Editing an antibody Fv against the RNA polymerase subunit Rpo11

The target, DNA-directed RNA polymerase subunit Rpo11 from a Thermoprotei archaeon: MVFEEVEVKVLERTPRTLELEIKGEGHTLCNLLVDFLNRHPDVEYASYTIEHPLIGVPRLFIKTKTQDPLKILFETLDELEEILSKLQEKAEEELAETA

The starting Fv, heavy and light variable domains: VH: QVQLVQSGAEVKKPGSSVKVSCKASGGILGFHLLGWVRQAPGQGLEWVGSVNLTSGTANYARKFQGRVTITADKSSNIAYMELTSLRFEDTAVYYCARIYGLILESDNEIFMSPIRVWGQGTTVTVSS VL: QSALTQPPSASGSPGQSVTISCTGTYNDIGYGNYDSWYQQHAGKVPKLMIFEEGTRPSGVPDRFSGSKSGNTASLTVSGLQAEDEADYYCSSYADGNVYIVFGGGTKLTVL

Predicted starting complex, target first:
């Protein structure tokens, strides 16, 4: 398991923008999400920030060209889940072979 | 891969209650609700309710309000749906479902993804 | 509460196109809430085919497409094949997206 269960809260939403607060996971999930979101053809840009480097909770921002950013987020989560599951399977195979 | 494994079939008498379990395994990303959908024989799909596995907050469809309790045991990754005062029309297959869920700051709204993963189903038969 | 109305059946011959309608209200489909379509073969668990008009999960053929106008969502199956014979359910979100509503289902028969 790469990530624990996280709590996500929508801070702001418009037809083309979405701002989220993500508790329980730090830079690993946010970096992956931002990378995959920025690859999506309808994403104008995505970024994340942590307001307080010591105690801050990540805030993720998404701006889209035409589609609802929530829909694109769900699509991106599906894509990430598939890729990470394949990586987990490959790692387990290699450990079994080297043991 | 995310997997949902449900408890076995139940036969119950009218007026009794049933508690169906659903164990979630796999799944690398958070953001999950565990939902419940039922399907009576020869009938369509019907939403029962959901629970957030992290917070334990549950939401119920109006039809089931007062008769259903959906809970979660975070330590075991098991969710439960308990339906009381059983009637013959509660005979159905009960599916658990894994859904991405995002909470609005007001806590009155949850944005849910479509259902991506279904449990195998638990048949509940209400018979005298 | 069947908030969404589907025809109970639909049919087509192999290679043809069939469109299944799903009519809701201003509180669900008409509000602009997401619509989804599920396929269920006899004795199997449902499978997501369409998320929001035209988005298909990995592994769903591109002959499945969706559209929406007003209070009505539509699923179109083009190039109909024998394996498409199944029950089809639409869904949407209601009451501030707190819960899912389903259509009554459409049995698609391939002639």

The site lay where an exposed target strand, around Val8 and Val10, met the helix carrying Leu70, Phe74, Leu77, Asp78 and Glu81. Heavy CDR3 paired its backbone with the strand and laid side chains on the helix. Heavy CDR1 covered the neighbouring hydrophobic surface around target Val6 and Leu29, while the light chain touched the rim at target Asp68 and Lys71.

Antibody residues are labelled heavy or light and numbered sequentially along each chain, without an antibody numbering scheme. Each step edited the template, meaning the best design up to that point. All structures and binding effects described here were computed, not measured.

1. Heavy L102Y was predicted to weaken binding, so the starting design remained the template. The leucine had sat between strand and helix, against target Val8, Val10, Leu70 and Phe74. The tyrosine variant could not be placed reliably, which left no new contacts to inspect. A larger ring with a polar tip probably fitted this hydrophobic groove poorly.

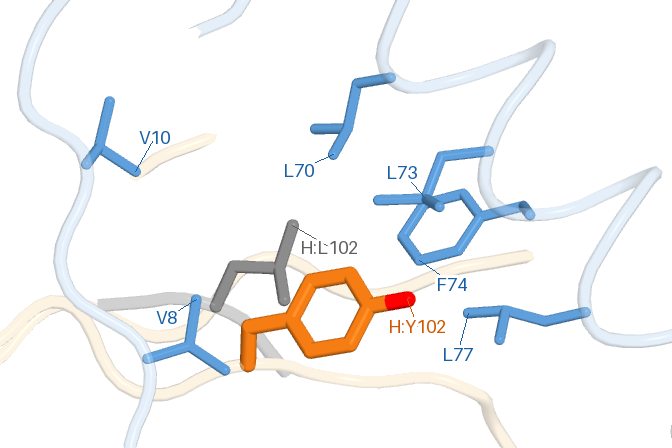
Heavy L102Y, with the old side chain in gray, the new one in orange, and target residues including Val8, Val10, Leu70 and Phe74 in blue. In every panel, a dashed line is a polar contact in that particular model; the text counts only contacts that most of the models share.

2. With heavy Y100W, predicted affinity rose, and the variant became the template. The tyrosine had rested on target Phe74, Leu77 and Asp78 and hydrogen-bonded to the aspartate. Tryptophan kept all of this and also reached Glu81. Its indole seemed to suit the helix by covering more surface while still offering a donor to the carboxylate.

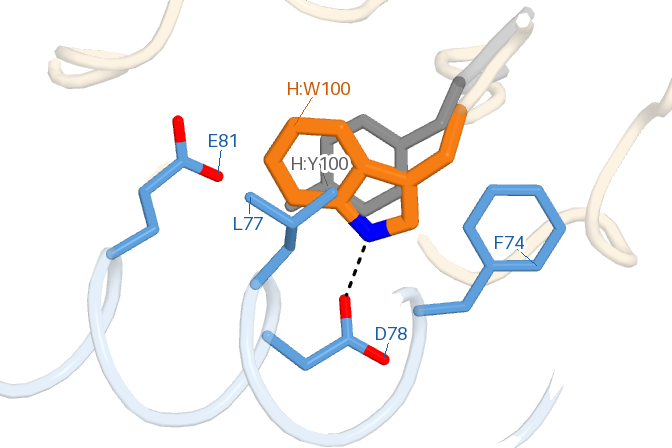
Heavy Y100W beside target Phe74, Leu77, Asp78 and Glu81.

3. Heavy L29M, heavy E105A and light T55N together were predicted to strengthen binding, and all were kept. Heavy Met29 stayed against target Leu29 but exchanged Leu77, Leu80 and Glu81 for Glu25, Cys30 and Leu33. Where heavy Glu105 had only grazed the strand in the template, alanine lay against target Lys9 and made a backbone hydrogen bond with Val10. Light Asn55 preserved the threonine's hydrogen bond to target Lys71. Closer seating of either heavy loop could have explained the gain.

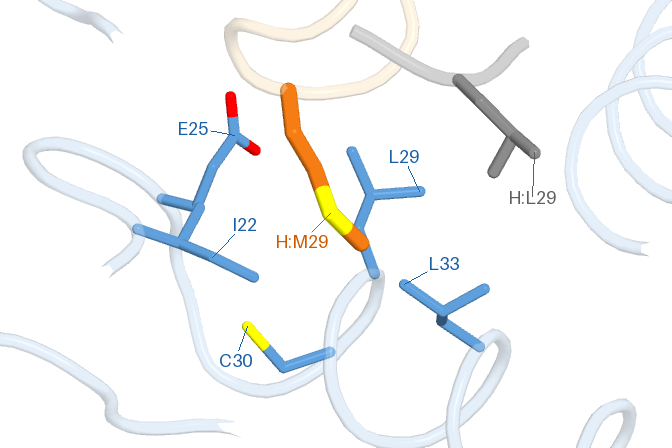
Heavy L29M, with the old binder laid onto the new pose, near target Glu25, Leu29, Cys30 and Leu33.

4. Heavy L53P and F111M raised predicted affinity and entered the template. Heavy position 53 had no stable target contact before or after, so any effect of proline was presumably on loop shape. Heavy Phe111 had touched target Val10 and Leu70, whereas methionine retained only Leu70. The pose also shifted: heavy Met29 left target Cys30 and Leu33 for Leu80 and Glu81, and heavy Gly30 gained a backbone hydrogen bond with target Phe3. This reseating may have mattered, though neither edit could be credited alone.

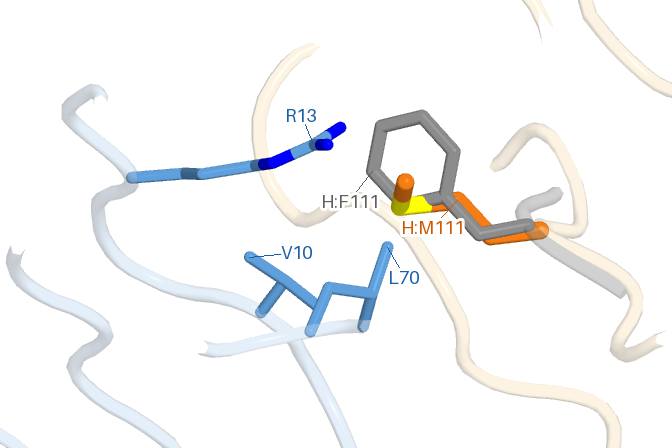
Heavy F111M with target Val10, Arg13 and Leu70.

5. Heavy G27S, I103Y and R116K lowered predicted affinity and were dropped. Heavy Ile103 had lain across target Glu7 and Lys9, its backbone bonded to Val8 and Val10; tyrosine kept only the link to Val10. Heavy Ser27 found no lasting partner, while heavy Lys116 formed a salt bridge with target Asp78, which the arginine had merely brushed. The pose moved and heavy CDR1 lost packing on the helix. These losses apparently outweighed the new charge pair.

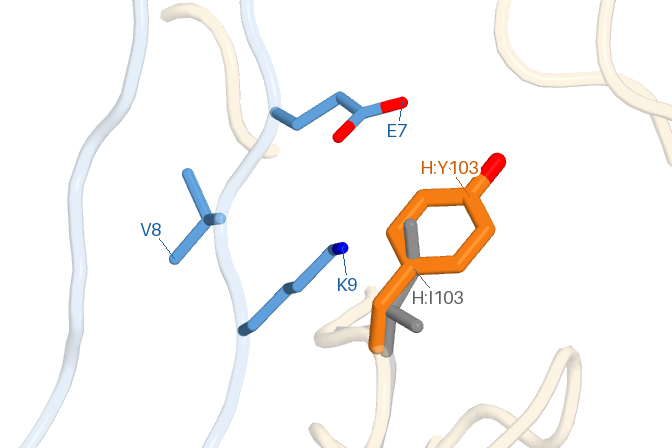
Heavy I103Y alongside target Glu7, Val8 and Lys9.

6. After heavy F31I, predicted affinity fell, and the template stood. Both side chains contacted target Val6, Val8 and Leu77, and elsewhere heavy Met29 and Met111 even gained contacts with target Phe3 and Arg13, respectively. The contacts therefore did not explain the loss. The flat ring may simply have filled the space better than a smaller, branched side chain.

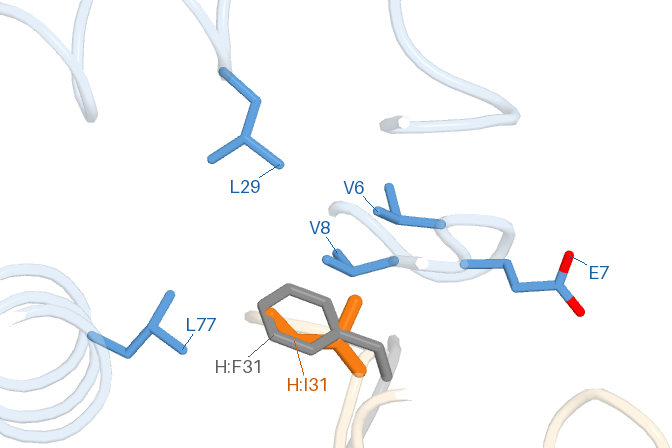
Heavy F31I among target Val6, Val8, Leu29 and Leu77.

7. Heavy M29L with I103T was predicted to weaken binding greatly, and neither was kept. In the template, heavy Met29 touched target Leu29, Leu77, Leu80 and Glu81, and heavy Ile103 covered target Glu7 and Lys9. The variant had no dependable pose for comparison. Threonine offered less hydrocarbon to the strand, and the original leucine may no longer have suited the shifted loop, but their effects could not be separated.

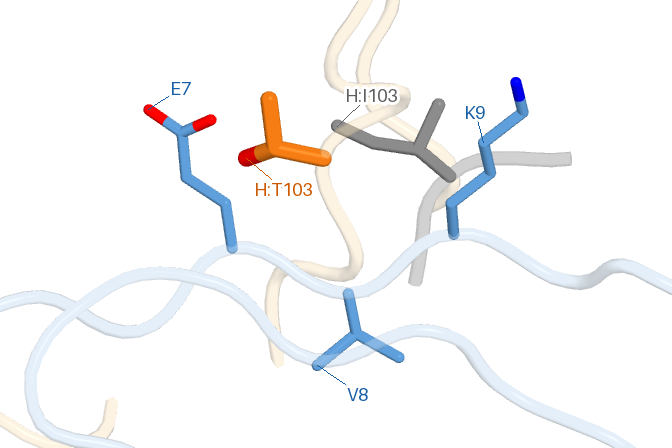
Heavy I103T next to target Glu7, Val8 and Lys9.

8. Pairing heavy I28T with I103T made predicted affinity fall, leaving the template unchanged. Heavy Ile28 had leaned on target Leu84 and Gln88, whereas threonine made only glancing contacts. Heavy Thr103 kept the backbone bonds to target Val8 and Val10 but lost the packing on Glu7 and Lys9. A salt bridge from heavy Arg98 to target Asp78 also disappeared. Whichever edit was responsible, intact strand pairing was not enough to prevent the decline.

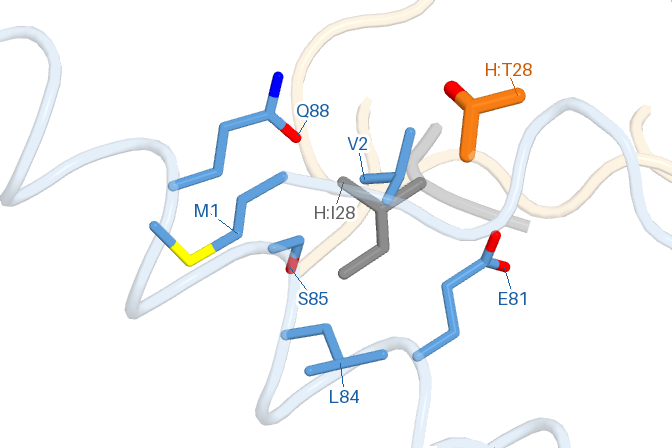
Heavy I28T near target Val2, Glu81, Leu84 and Gln88.

9. With heavy F31L and N108F, predicted affinity fell sharply, and both were discarded. Heavy Phe31 had occupied the patch formed by target Val6, Val8 and Leu77, while heavy Asn108 had scarcely reached target Lys9. No trustworthy complex emerged for the variant. Given step 6, losing the ring at heavy position 31 was a plausible cause, although the added phenylalanine could also have disturbed heavy CDR3.

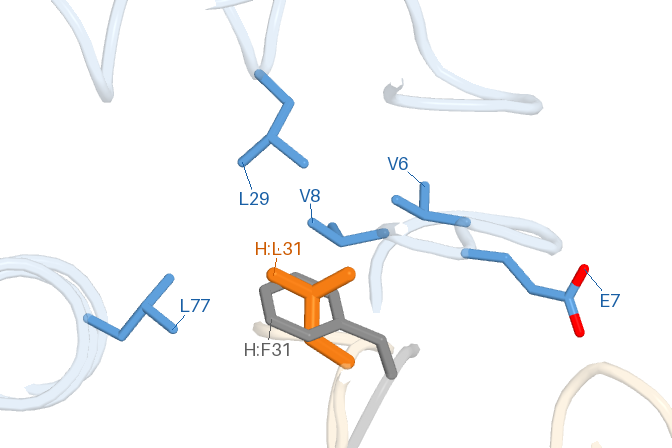
Heavy F31L with target Val6, Val8, Leu29 and Leu77.

10. Heavy M111Y was predicted to weaken binding substantially, so methionine stayed. Tyrosine retained the contact with target Leu70 and added both packing and a hydrogen bond to Arg13. Across the interface, however, heavy Met29 lost target Glu81. The local gains did not account for so large a drop; perhaps the rigid ring hindered a fit that flexible methionine allowed.

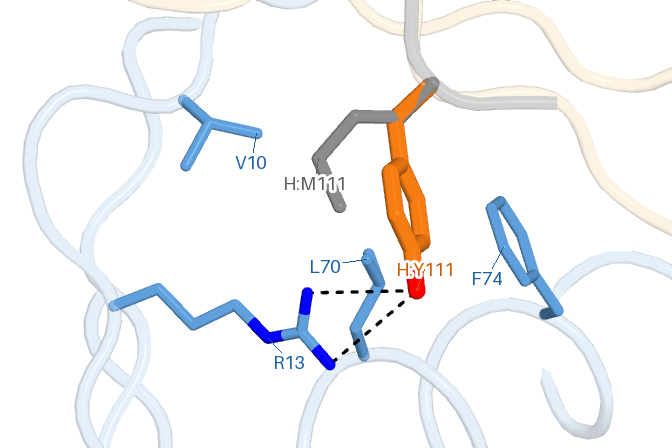
Heavy M111Y beside target Val10, Arg13, Leu70 and Phe74.

11. Heavy G30M lowered predicted affinity and was not carried forward. Methionine added packing against target Phe3 and Leu29, but the glycine's backbone hydrogen bond with Phe3 vanished. Heavy Met29 also came away from target Leu80 and Glu81, and heavy Arg98 lost its salt bridge to target Asp78. Glycine probably permitted a close approach or a backbone conformation that a long side chain disrupted.

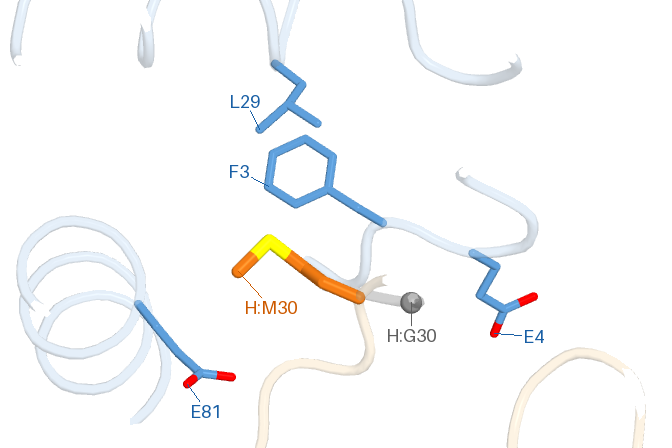
Heavy G30M among target Phe3, Glu4, Leu29 and Glu81.

12. Heavy G27F left predicted affinity essentially unchanged, and the template was retained. Glycine had only skimmed target Met1 and Glu81. Phenylalanine settled against target Val2, Phe3, Leu84 and Ser85, with its backbone hydrogen-bonded to Ser85 and Gln88. Meanwhile heavy Ile28 lost target Leu84, suggesting that the ring partly took over its neighbour's surface for little net benefit.

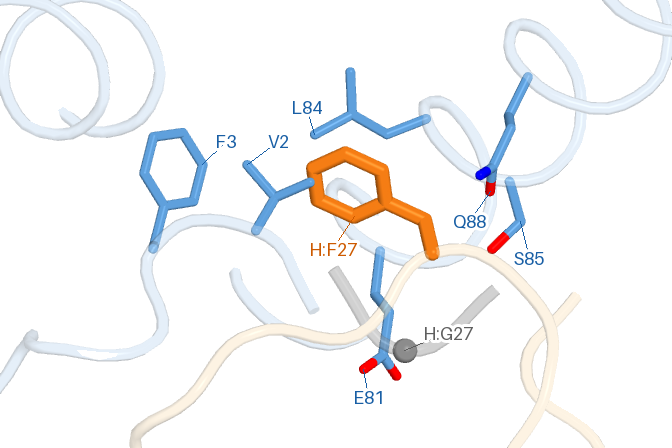
Heavy G27F near target Val2, Phe3, Leu84, Ser85 and Gln88.

13. Heavy L104F brought a steep fall in predicted affinity and was rejected. Leucine had packed against target Val10, which phenylalanine hardly touched. Because this position sat between heavy Ile103 and Ala105, in the segment paired with the target strand, an ill-fitting ring may have cost more than the small change in contacts suggested.

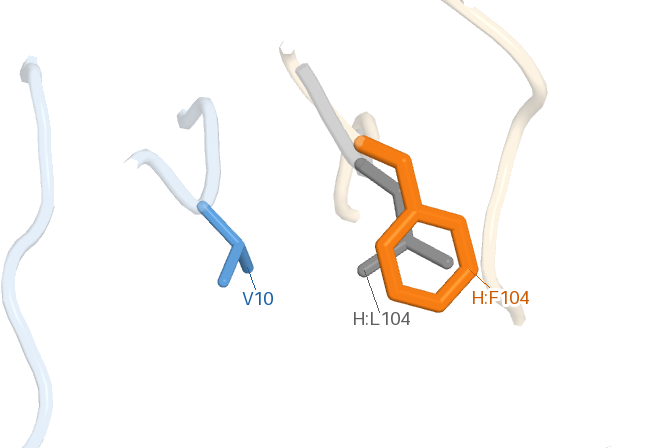
Heavy L104F and target Val10.

14. Heavy I103T combined with R116S was predicted to weaken binding severely, and the template held. The edits removed the isoleucine lying over target Glu7 and Lys9 and an arginine at the edge of target Asp78. The variant could not be positioned with confidence. Every combination containing heavy I103T had now fared worse, which cast suspicion on it without isolating it; losing positive charge near the acidic helix might also have contributed.

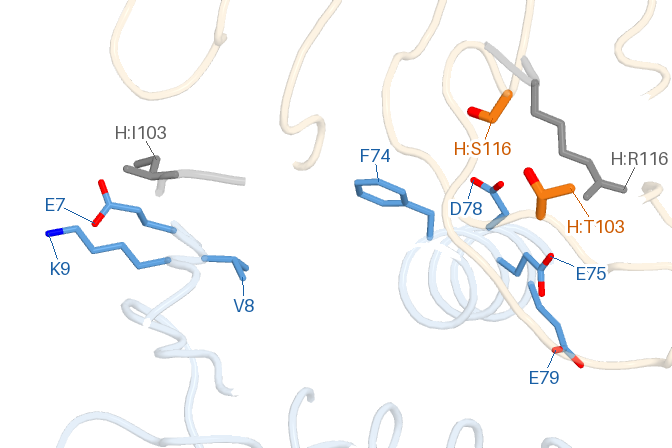
Heavy I103T and R116S, with the variant laid onto the earlier design's pose, near target Glu7, Lys9, Phe74 and Asp78.

15. With heavy G27S and I28F, predicted affinity rose, and the pair joined the template. Serine made no stable contact in place of the glycine's fleeting ones, and phenylalanine gave up the isoleucine's hold on target Leu84 and Gln88 for a light touch on Met1 and Val2. The edited residues' own contacts thus did not explain the gain. It may have been indirect, since heavy Met29 now reached target Phe3 and heavy Phe31 reached target Leu29.

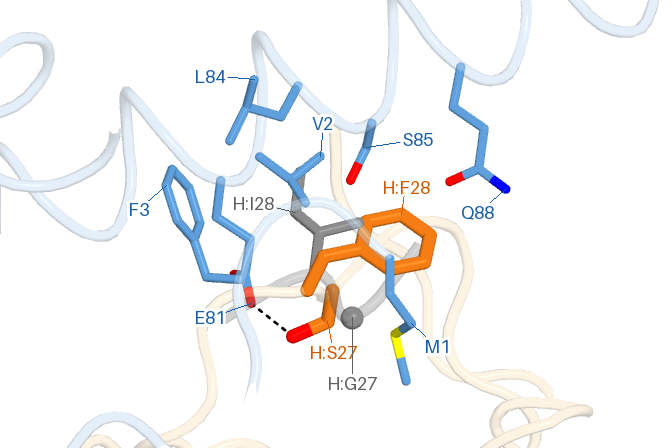
Heavy I28F and G27S with target Met1, Val2, Phe3, Leu84 and Gln88.

16. Heavy T54S was predicted to strengthen binding and was adopted. This CDR2 threonine had been only loosely in touch with target Glu4 and Glu5. Serine packed against Met1 and hydrogen-bonded to the backbone of Glu4. Nearby, heavy Ser27 gained packing on target Val2 and a backbone hydrogen bond to Gln88, while heavy Phe28 paired its backbone with target Val2. Removing a methyl group while keeping the hydroxyl plausibly let the target's N-terminus settle against both loops.

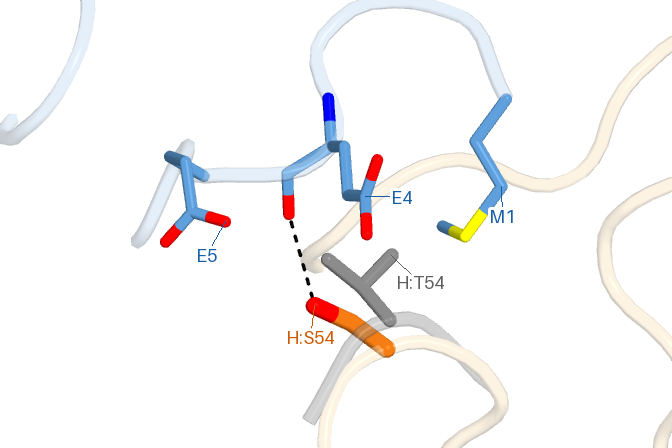
Heavy T54S beside target Met1, Glu4 and Glu5.

The design from step 16 was the best overall, with a confidently modelled interface and predicted binding far stronger than at the start. It carried heavy G27S, I28F, L29M, L53P, T54S, Y100W, E105A and F111M, plus light T55N.

Its sequence: VH: QVQLVQSGAEVKKPGSSVKVSCKASGSFMGFHLLGWVRQAPGQGLEWVGSVNPSSGTANYARKFQGRVTITADKSSNIAYMELTSLRFEDTAVYYCARIWGLILASDNEIMMSPIRVWGQGTTVTVSS VL: QSALTQPPSASGSPGQSVTISCTGTYNDIGYGNYDSWYQQHAGKVPKLMIFEEGNRPSGVPDRFSGSKSGNTASLTVSGLQAEDEADYYCSSYADGNVYIVFGGGTKLTVL

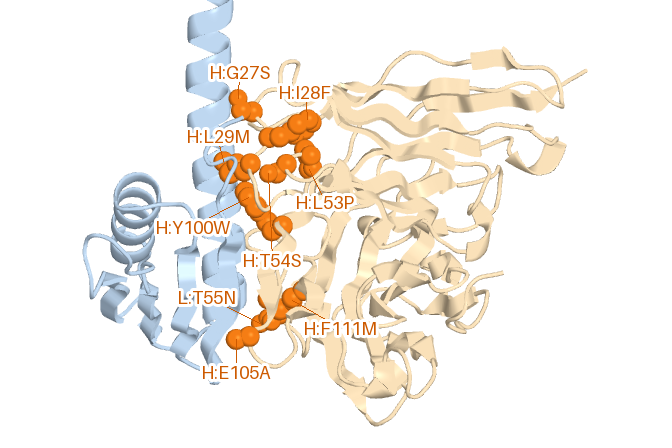
The whole final complex, with the target in pale blue, the binder in pale orange and side chains that differ from the start as orange spheres.

Against this target, the predictions favored a heavy CDR3 that paired with the strand and filled the hydrophobic groove beside it. Heavy Ile103 and Ala105 supplied the backbone bonds, while heavy Leu102, Leu104 and Met111 provided nonaromatic packing across target Val8, Val10, Leu70 and Phe74. On the helix they favored a broad aromatic donor, heavy Trp100, with heavy Arg98 and Arg116 meeting the acidic patch at target Asp78 and Glu81. The light chain added largely polar contacts at the rim.

Toward the target's N-terminus, the preferred arrangement was glycine at heavy 30, an aromatic ring at heavy 31 and a small hydroxyl side chain at heavy 54. Of the retained edits, only heavy Y100W and T54S were introduced alone; the rest earned their places in combination. The predictions argued against the aromatic replacements tried at heavy 102, 104 and 111, bulk at heavy 30, aliphatic substitutes at heavy 31 and, less certainly, replacing heavy Ile103. Extra contacts at one residue were a poor guide unless the rest of the interface was examined too.